Researcher: The target is a bacterial AAA family ATPase: MTTSKNLVVGLVGVCTSGKTTLGTRLKAQGYHVRHIAQEHSFVKDMWQRIAKPDMLIFLDVSYEVSKQRRSMDWTQADYNEQQRRLMHAREHADLHIQTDLLNAEEVEAQALAFLKKAGSETE

The starting binder is a nanobody, numbered sequentially along its chain: QLQLVESGGGLVQAGGSLRLSCTASGSVRRMGWFRQGPGKEREFVAYIKWSDGTTYYADSVKGRFTISRDNAKNTLYLQMNSLKSEDTAVYYCAAVAPEPKGYLVWGKGTRVTVSS

Co-folded model of the target and the binder:
């Protein structure tokens, strides 16, 4: 069953949250995806001003799990600062996925279920 | 729908021990514990892969907390020893169900209060 794939999907989250992997997977499914480097921005709502996605998905991960995923040079302070820069996006996200216990396929499945439902509800 | 029921929370003195339980109503792939202290964000505590028992712990609890499972009872445990006031939190059980894929289920939480 084909859903609306004309929606621009924005992805935000800290480094190691899986944004790039999910973005690649969603693009393979025909969705329009914008990778948004909000975690590196001093402008709290850059995602909204610049990327202007139709749907915003926030990929979240705890520091401890993010540390396991990252090889080197990832401190609590680095993580906390990225999360601080993401506060506005977190508050406005249409979907929040806690990735701690999920693999890439499972994160994709959750995102797809949401996007299919969102397309249906806009009718 | 997969449901999780936590128990075992309570009031305990610093240096004491407490054991939390979480029973799942159906099949799970992975389970873990998270906690949320007063005025804090929810943080990871520990998880276990259901298939092989592989565990992972937050640095703040290593050596003090032990996660374990009982496959026959479909129950997750968290043994908490040498408790500190900073361990005061609502403890949440979380599980990944096999269906629907990617579905994460949360329990309602059990409160742990560590008094000095």
């Amino acid at each position: 069953m084909t859903t609306s794939k004309n929606l621009v999907v924005g992805l935000v989250g800290v480094c190691t949250s899986g944004k790039t992997t999910l973005g690649t997977r969603l693009k393979a499914q025909g969705y329009h995806v914008r990778h948004i480097a909000q975690e590196h921005s001093f402008v709290k709502d850059m995602w909204q001003r610049i990327a202007k996605p139709d749907m915003l998905i926030f990929l979240d991960v705890s520091y401890e799990v993010s540390k396991q995923r990252r090889s080197m040079d990832w401190t609590q302070a680095d993580y906390n600062e990225q999360q601080r820069r993401l506060m506005h996006a977190r508050e406005h996200a249409d979907l929040h996925i806690q990735t701690d216990l999920l693999n890439a396929e499972e994160v994709e499945a959750q995102a797809l279920a949401f996007l299919k439902k969102a397309g249906s509800e806009t009718e | 729908q997969l449901q999780l029921v936590e128990s075992g929370g309570g009031l305990v003195q610093a240096g004491g021990s407490l054991r939390l339980s979480c029973t799942a109503s159906g099949s799970v792939r992975r389970m873990g514990w998270f906690r949320q202290g007063p005025g804090k964000e929810r943080e990871f505590v520990a998880y276990i892969k259901w298939s092989d028992g592989t565990t992972y712990y937050a640095d703040s609890v290593k050596g003090r907390f032990t996660i374990s499972r009982d496959n026959a009872k479909n129950t997750l445990y968290l043994q908490m020893n040498s408790l500190k006031s900073e361990d005061t939190a609502v403890y949440y059980c979380a599980a990944v169900a096999p269906e629907p894929k990617g579905y994460l289920v949360w329990g309602k939480g059990t409160r742990v209060t560590v008094s000095s």

Modeller: The structures and outcomes here are a model's predictions, plausible but never verified by measurement.

Researcher: The binder's P98 has no steady contact with the target. Assess whether P98R damages binding.

Modeller: It doesn't; predicted binding improves. R98 makes no lasting contact either, and the binder's L104 eases off target Q98, so the contacts don't explain the gain. P98R joins the parent sequence, the best design so far.

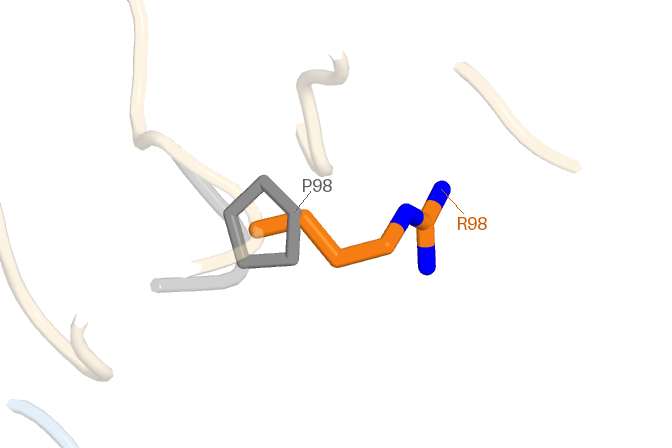
P98R, with no target residue near enough to draw; close-ups show old side chains in gray, new ones in orange and target residues in blue. Only one of the repeated predictions is pictured each time, with dashes for its possible hydrogen bonds; only those that persist from model to model count as bonds in the text.

Researcher: The binder's R29 forms a salt bridge with target E106, and its V96 rests against target L101 and L102. Is R29F+V96I a worse binder than the parent sequence?

Modeller: Yes, it is predicted to bind far worse, and it cannot be placed reliably on the target. Phenylalanine cannot form the salt bridge, and isoleucine may crowd the leucines; either could be responsible.

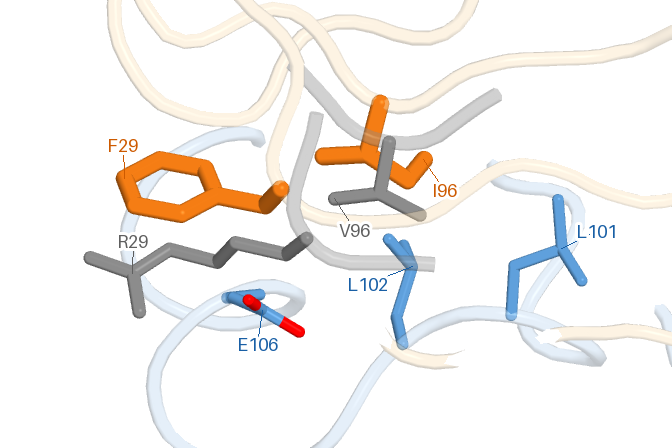
R29F+V96I beside target L101, L102 and E106.

Researcher: The binder's E99 has no stable partner on the target. What is the expected outcome of E99L?

Modeller: Probably diminished binding. Leucine finds no partner either, so the contacts leave this loss unexplained. E99 stays.

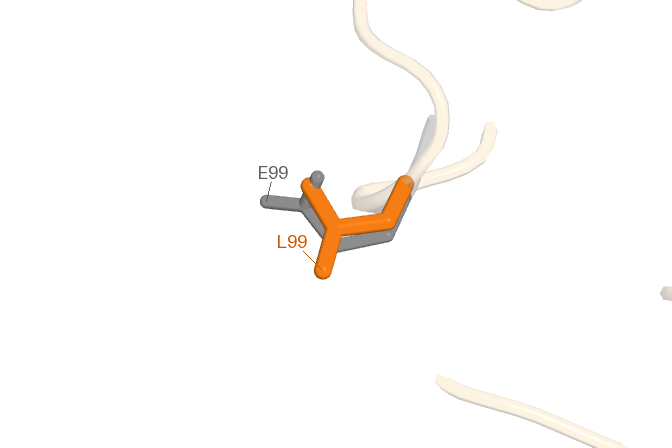
E99L, with no target residue close enough to show.

Researcher: The binder's L104 only grazes target Q98, L101 and Q110. Does L104H strengthen or weaken the complex?

Modeller: It weakens the modelled complex. Histidine gains a hydrogen bond to target Q110, but the binder's W106 loses its packing against target Q98. A hydrogen bond that competes with water may not repay that loss.

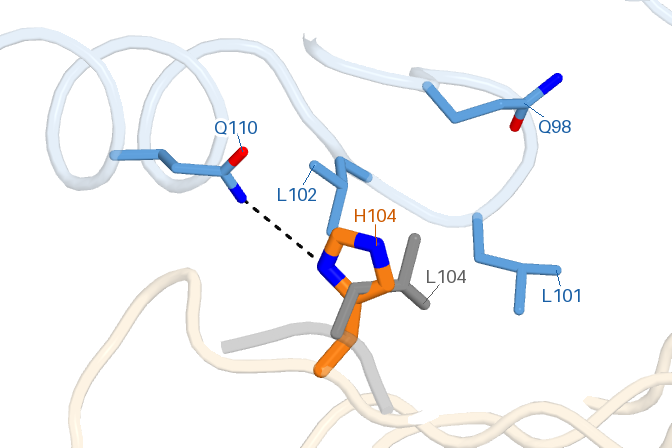
L104H among target Q98, L101, L102 and Q110.

Researcher: The binder's K101 lies along the target helix bearing E105, E106 and A109, forming a salt bridge with E105. Assess whether K101E damages binding.

Modeller: It does; predicted binding suffers. Glutamate merely brushes A109, giving up the bridge and the packing. The two target glutamates probably repel its negative charge.

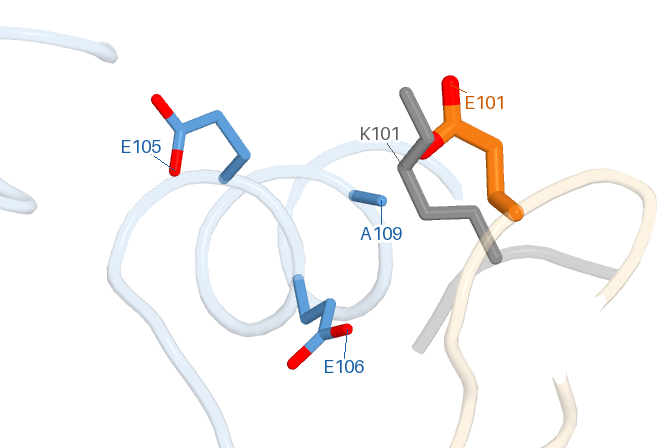
K101E facing target E105, E106 and A109.

Researcher: The binder's Y47 leans on target L101, while its K101 lies along that acidic helix. Is Y47Q+K101R worse than the parent sequence?

Modeller: Yes, it is expected to bind worse. Q47 still meets L101, and R101 keeps the E105 salt bridge but no longer covers E106 or A109. Keeping the charge seems insufficient, although removing the aromatic ring at 47 could also account for the loss.

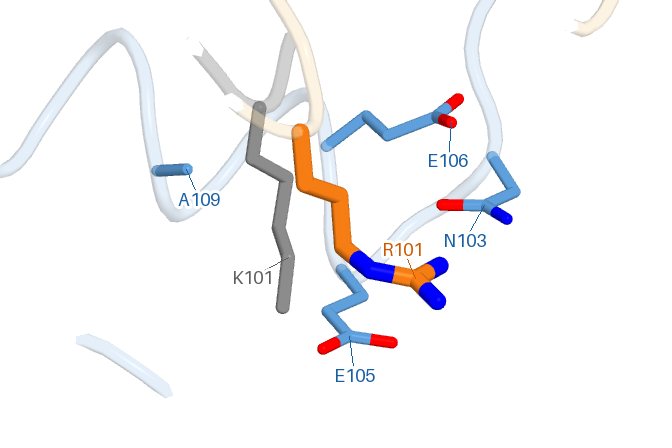
K101R with target N103, E105, E106 and A109.

Researcher: K101F+Y103L replaces that same bridging lysine and a binder tyrosine with no steady target contact. What is the expected outcome?

Modeller: Probably improved binding. F101 covers target E105, E106 and A109, L103 has no steady contact, and the binder's W106 leaves target Q98. The salt bridge appears dispensable when the helix stays covered, but neither change can be credited alone. Both enter the parent sequence.

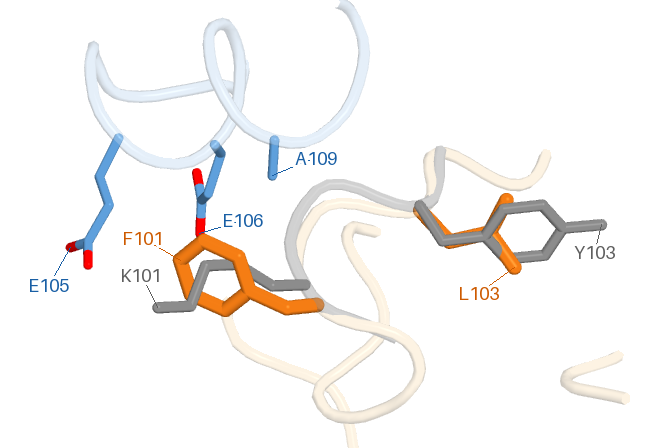
K101F+Y103L with target E105, E106 and A109.

Researcher: The binder's R29 pairs with target E106, and its F101 covers the helix there. Does R29S+F101P strengthen or weaken the complex?

Modeller: It weakens it greatly in the prediction, leaving no trustworthy arrangement. Serine lacks arginine's reach and charge, while proline offers less surface and may bend the loop, so both holds on the helix could be lost.

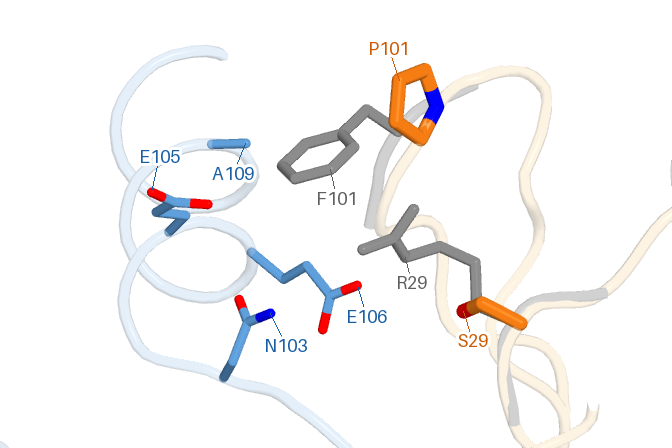
R29S+F101P near target N103, E105, E106 and A109.

Researcher: The binder's Y56 sits against target Q68, and its G102 backbone hydrogen-bonds to target Q110. Assess whether Y56H+G102E damages binding.

Modeller: It does; predicted binding suffers badly, and the binder's placement becomes uncertain. Glutamate may restrict a flexible turn while bringing negative charge toward target E106. Histidine's smaller ring may also contribute.

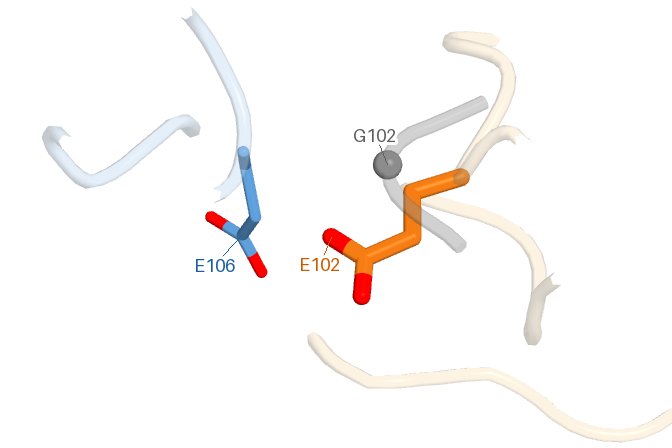
G102E near target E106.

Researcher: R29Q+Y47N alters the binder's salt bridge to target E106 and its ring against target L101. Is this candidate worse than the parent sequence?

Modeller: Yes, computed binding is worse. N47 still contacts L101, but Q29 scarcely reaches E106. A neutral amide is probably a poor substitute for the charge pair, though the smaller side chain at 47 may matter too.

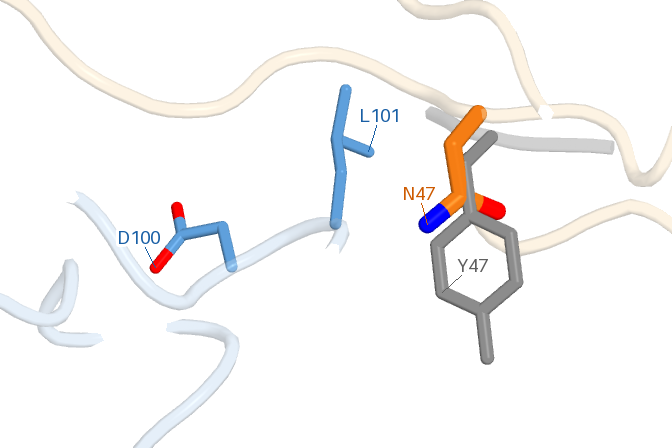
Y47N beside target D100 and L101.

Researcher: The binder's Y56 rests on target Q68, and its F101 on target E105, E106 and A109. What is the expected outcome of Y56Q+F101W?

Modeller: Probably greatly diminished binding. Q56 stays against Q68 and adds a hydrogen bond to it, while W101 keeps both glutamates but loses A109. Tryptophan may fit the helix poorly, or the tyrosine ring may be missed; these modest contact shifts don't fully explain so large a drop.

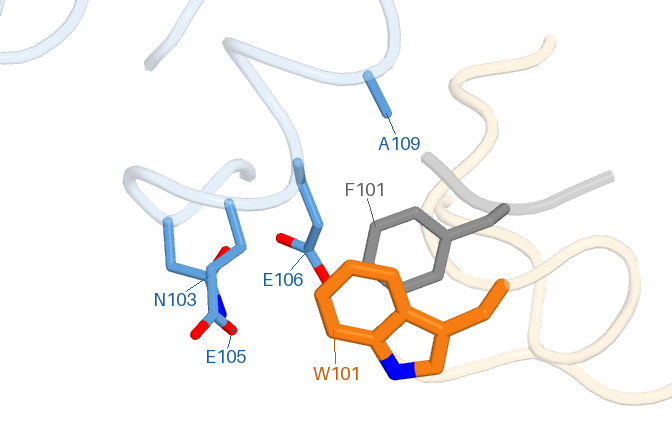
F101W with target N103, E105, E106 and A109.

Researcher: F101V+L104K replaces the binder's ring on that helix and its leucine skimming target Q98, L101 and Q110. Does it strengthen or weaken the complex?

Modeller: It sharply weakens the predicted complex, with no dependable binding geometry. Valine may be too short to span the helix, and lysine may put a charge beside the nonpolar target L101.

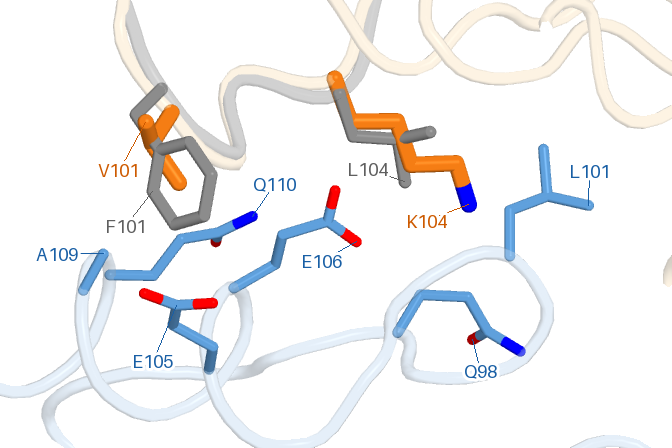
F101V+L104K overlaid on the parent's pose, with target Q98, L101, E105, E106, A109 and Q110.

Researcher: The binder's R29 and R30 both form salt bridges with target E106, and R30 also hydrogen-bonds to the backbone of target L101. Assess whether R29Y+R30K damages binding.

Modeller: It does; modelled binding suffers. K30 preserves both of R30's interactions, and the binder's W106 regains target Q98, but Y29 hardly meets E106. The missing bridge at 29 is the likelier cause, though it isn't isolated.

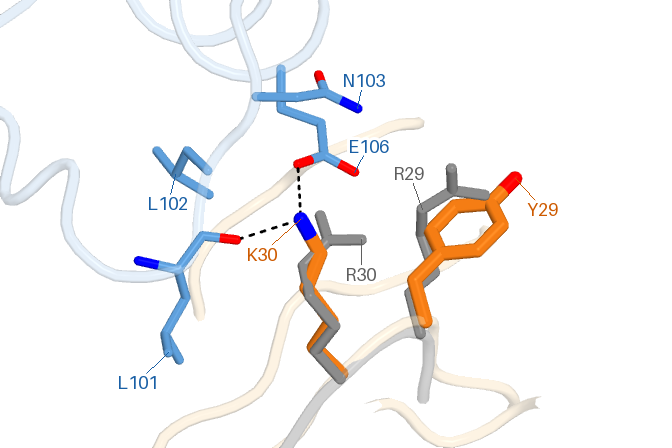
R29Y+R30K beside target L101, L102, N103 and E106.

Researcher: The binder's A94 just reaches target L101, and its F101 covers target E105, E106 and A109. Is A94W+F101H worse than the parent sequence?

Modeller: Yes, it is predicted to bind far worse, without a convincing placement. There may be no room for tryptophan where alanine sits, and the more polar histidine may cover the helix less well.

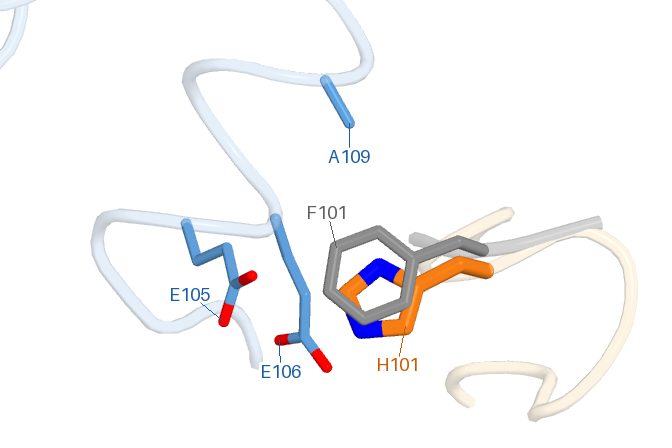
F101H overlaid on the parent's pose, with target E105, E106 and A109.

Researcher: The binder's V96 nestles against the target loop residues L101 and L102. What is the expected outcome of V96P?

Modeller: Probably improved binding. P96 keeps target L102 and trades L101 for E106, while the backbone hydrogen bond to target Q110 moves from the binder's G102 to its F101. Proline may hold the binding loop in a shape that suits this surface. V96P joins the parent sequence.

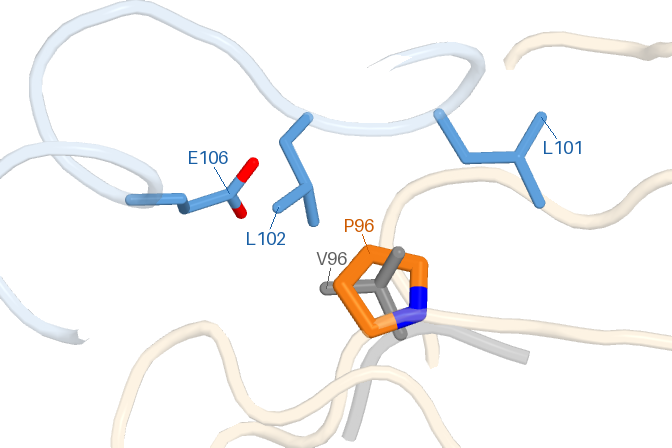
V96P against target L101, L102 and E106.

Researcher: The binder's R30 bonds to target E106 and the L101 backbone, while its F101 covers the helix and bonds to target Q110. Does R30I+F101K strengthen or weaken the complex?

Modeller: It strengthens the modelled complex. I30 presses against target L101, and the binder's R29 takes over the hydrogen bond to that residue's backbone. K101 keeps the helix packing and Q110 bond and restores the E105 salt bridge. The added nonpolar contact, the charge pair or both may help, and both changes are carried forward.

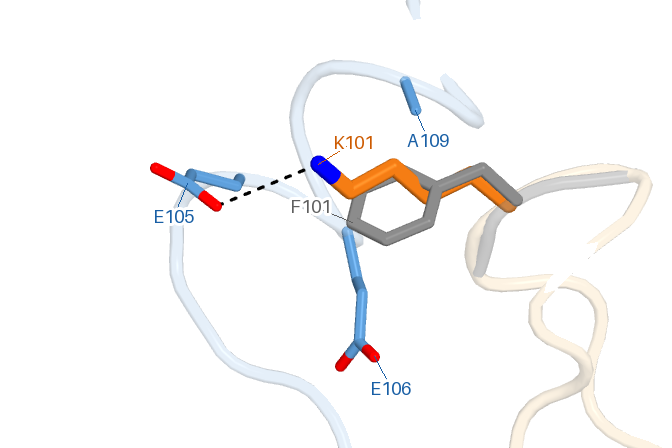
F101K along target E105, E106 and A109.

Researcher: The binder's P96 contacts target L102 and E106, and its L103 lightly touches target Q110. Assess whether P96R+L103R damages binding.

Modeller: It does; predicted binding suffers severely, and no clear arrangement emerges. Arginine at 96 may crowd L102 and remove proline's restraint, despite the acidic surface nearby. The effect of L103R cannot be separated out.

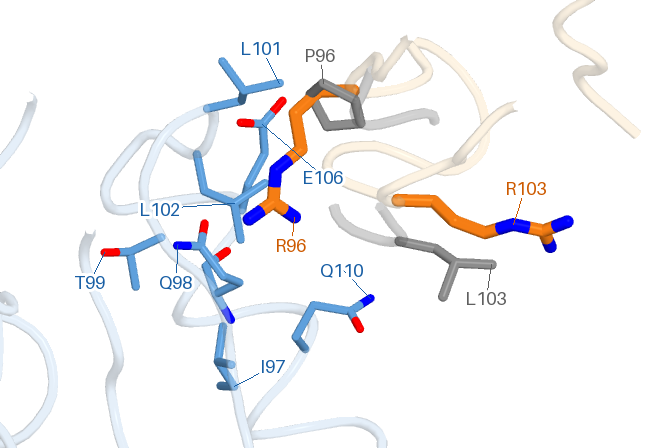
P96R+L103R overlaid on the parent's pose, with target residues including Q98, L101, L102, E106 and Q110.

Researcher: The binder's R29 now engages target E106, N103 and the L101 backbone. Its Y56 lies against target E64 and Q68 and hydrogen-bonds to the E64 backbone. Is R29Y+Y56Q worse than the parent sequence?

Modeller: Yes, it is expected to bind far worse, and its position is unresolved. Tyrosine cannot replace the salt bridge, and glutamine lacks the ring's broad face, so two separate patches probably loosen together.

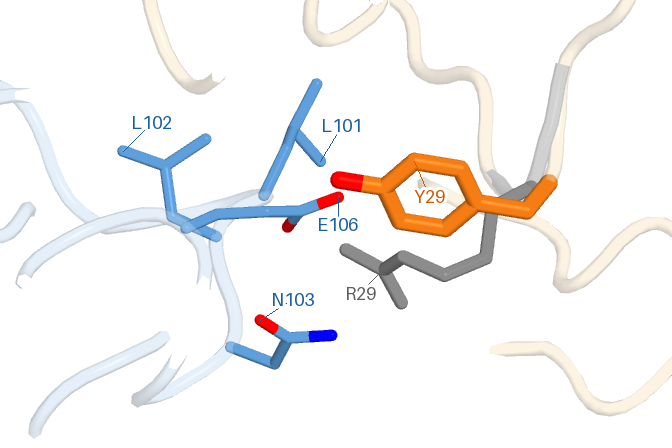
R29Y overlaid on the parent's pose, with target L101, L102, N103 and E106.

Researcher: Which candidate is best overall?

Modeller: The one carrying R30I+V96P+P98R+Y103L, with lysine back at 101. It is predicted to bind far better than the start, with a confidently modelled interface: QLQLVESGGGLVQAGGSLRLSCTASGSVRIMGWFRQGPGKEREFVAYIKWSDGTTYYADSVKGRFTISRDNAKNTLYLQMNSLKSEDTAVYYCAAPAREPKGLLVWGKGTRVTVSS

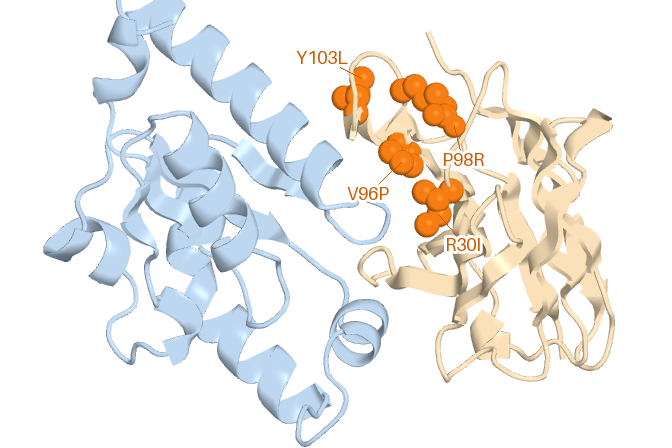
The whole final complex, with the target pale blue, the binder pale orange and side chains that differ from the start as orange spheres.

Researcher: What does this target want from a binder?

Modeller: The predictions favor nonpolar cover for the target loop around L101 and L102, supplied by the binder's I30, F34, Y47, P96 and L104. Among these, proline at 96 has direct support from a single change.

At the target's acidic helix, they favor arginine at binder position 29, paired with target E106. Every candidate replacing it fares worse, though always alongside another change. Binder position 101 appears to need a side chain that spans target E105, E106 and A109: phenylalanine does, and lysine does while adding a salt bridge.

On the target helix carrying E64, V65, K67 and Q68, the binder's F44, Y47, Y56 and A58 provide packing, and its D59 pairs with K67 despite lying near the like-charged E64. The predictions favor keeping both tyrosines, again on evidence from paired changes. They also prefer the binder's R98 and E99, for reasons the contacts don't reveal.

They disfavor glutamate at binder position 101 and histidine at 104. Less certainly, they argue against glutamate at 102, bulky side chains at 94 or 96, and positive charge at 103 or 104. A new hydrogen bond that comes with lost packing is also a trade the predictions do not favor.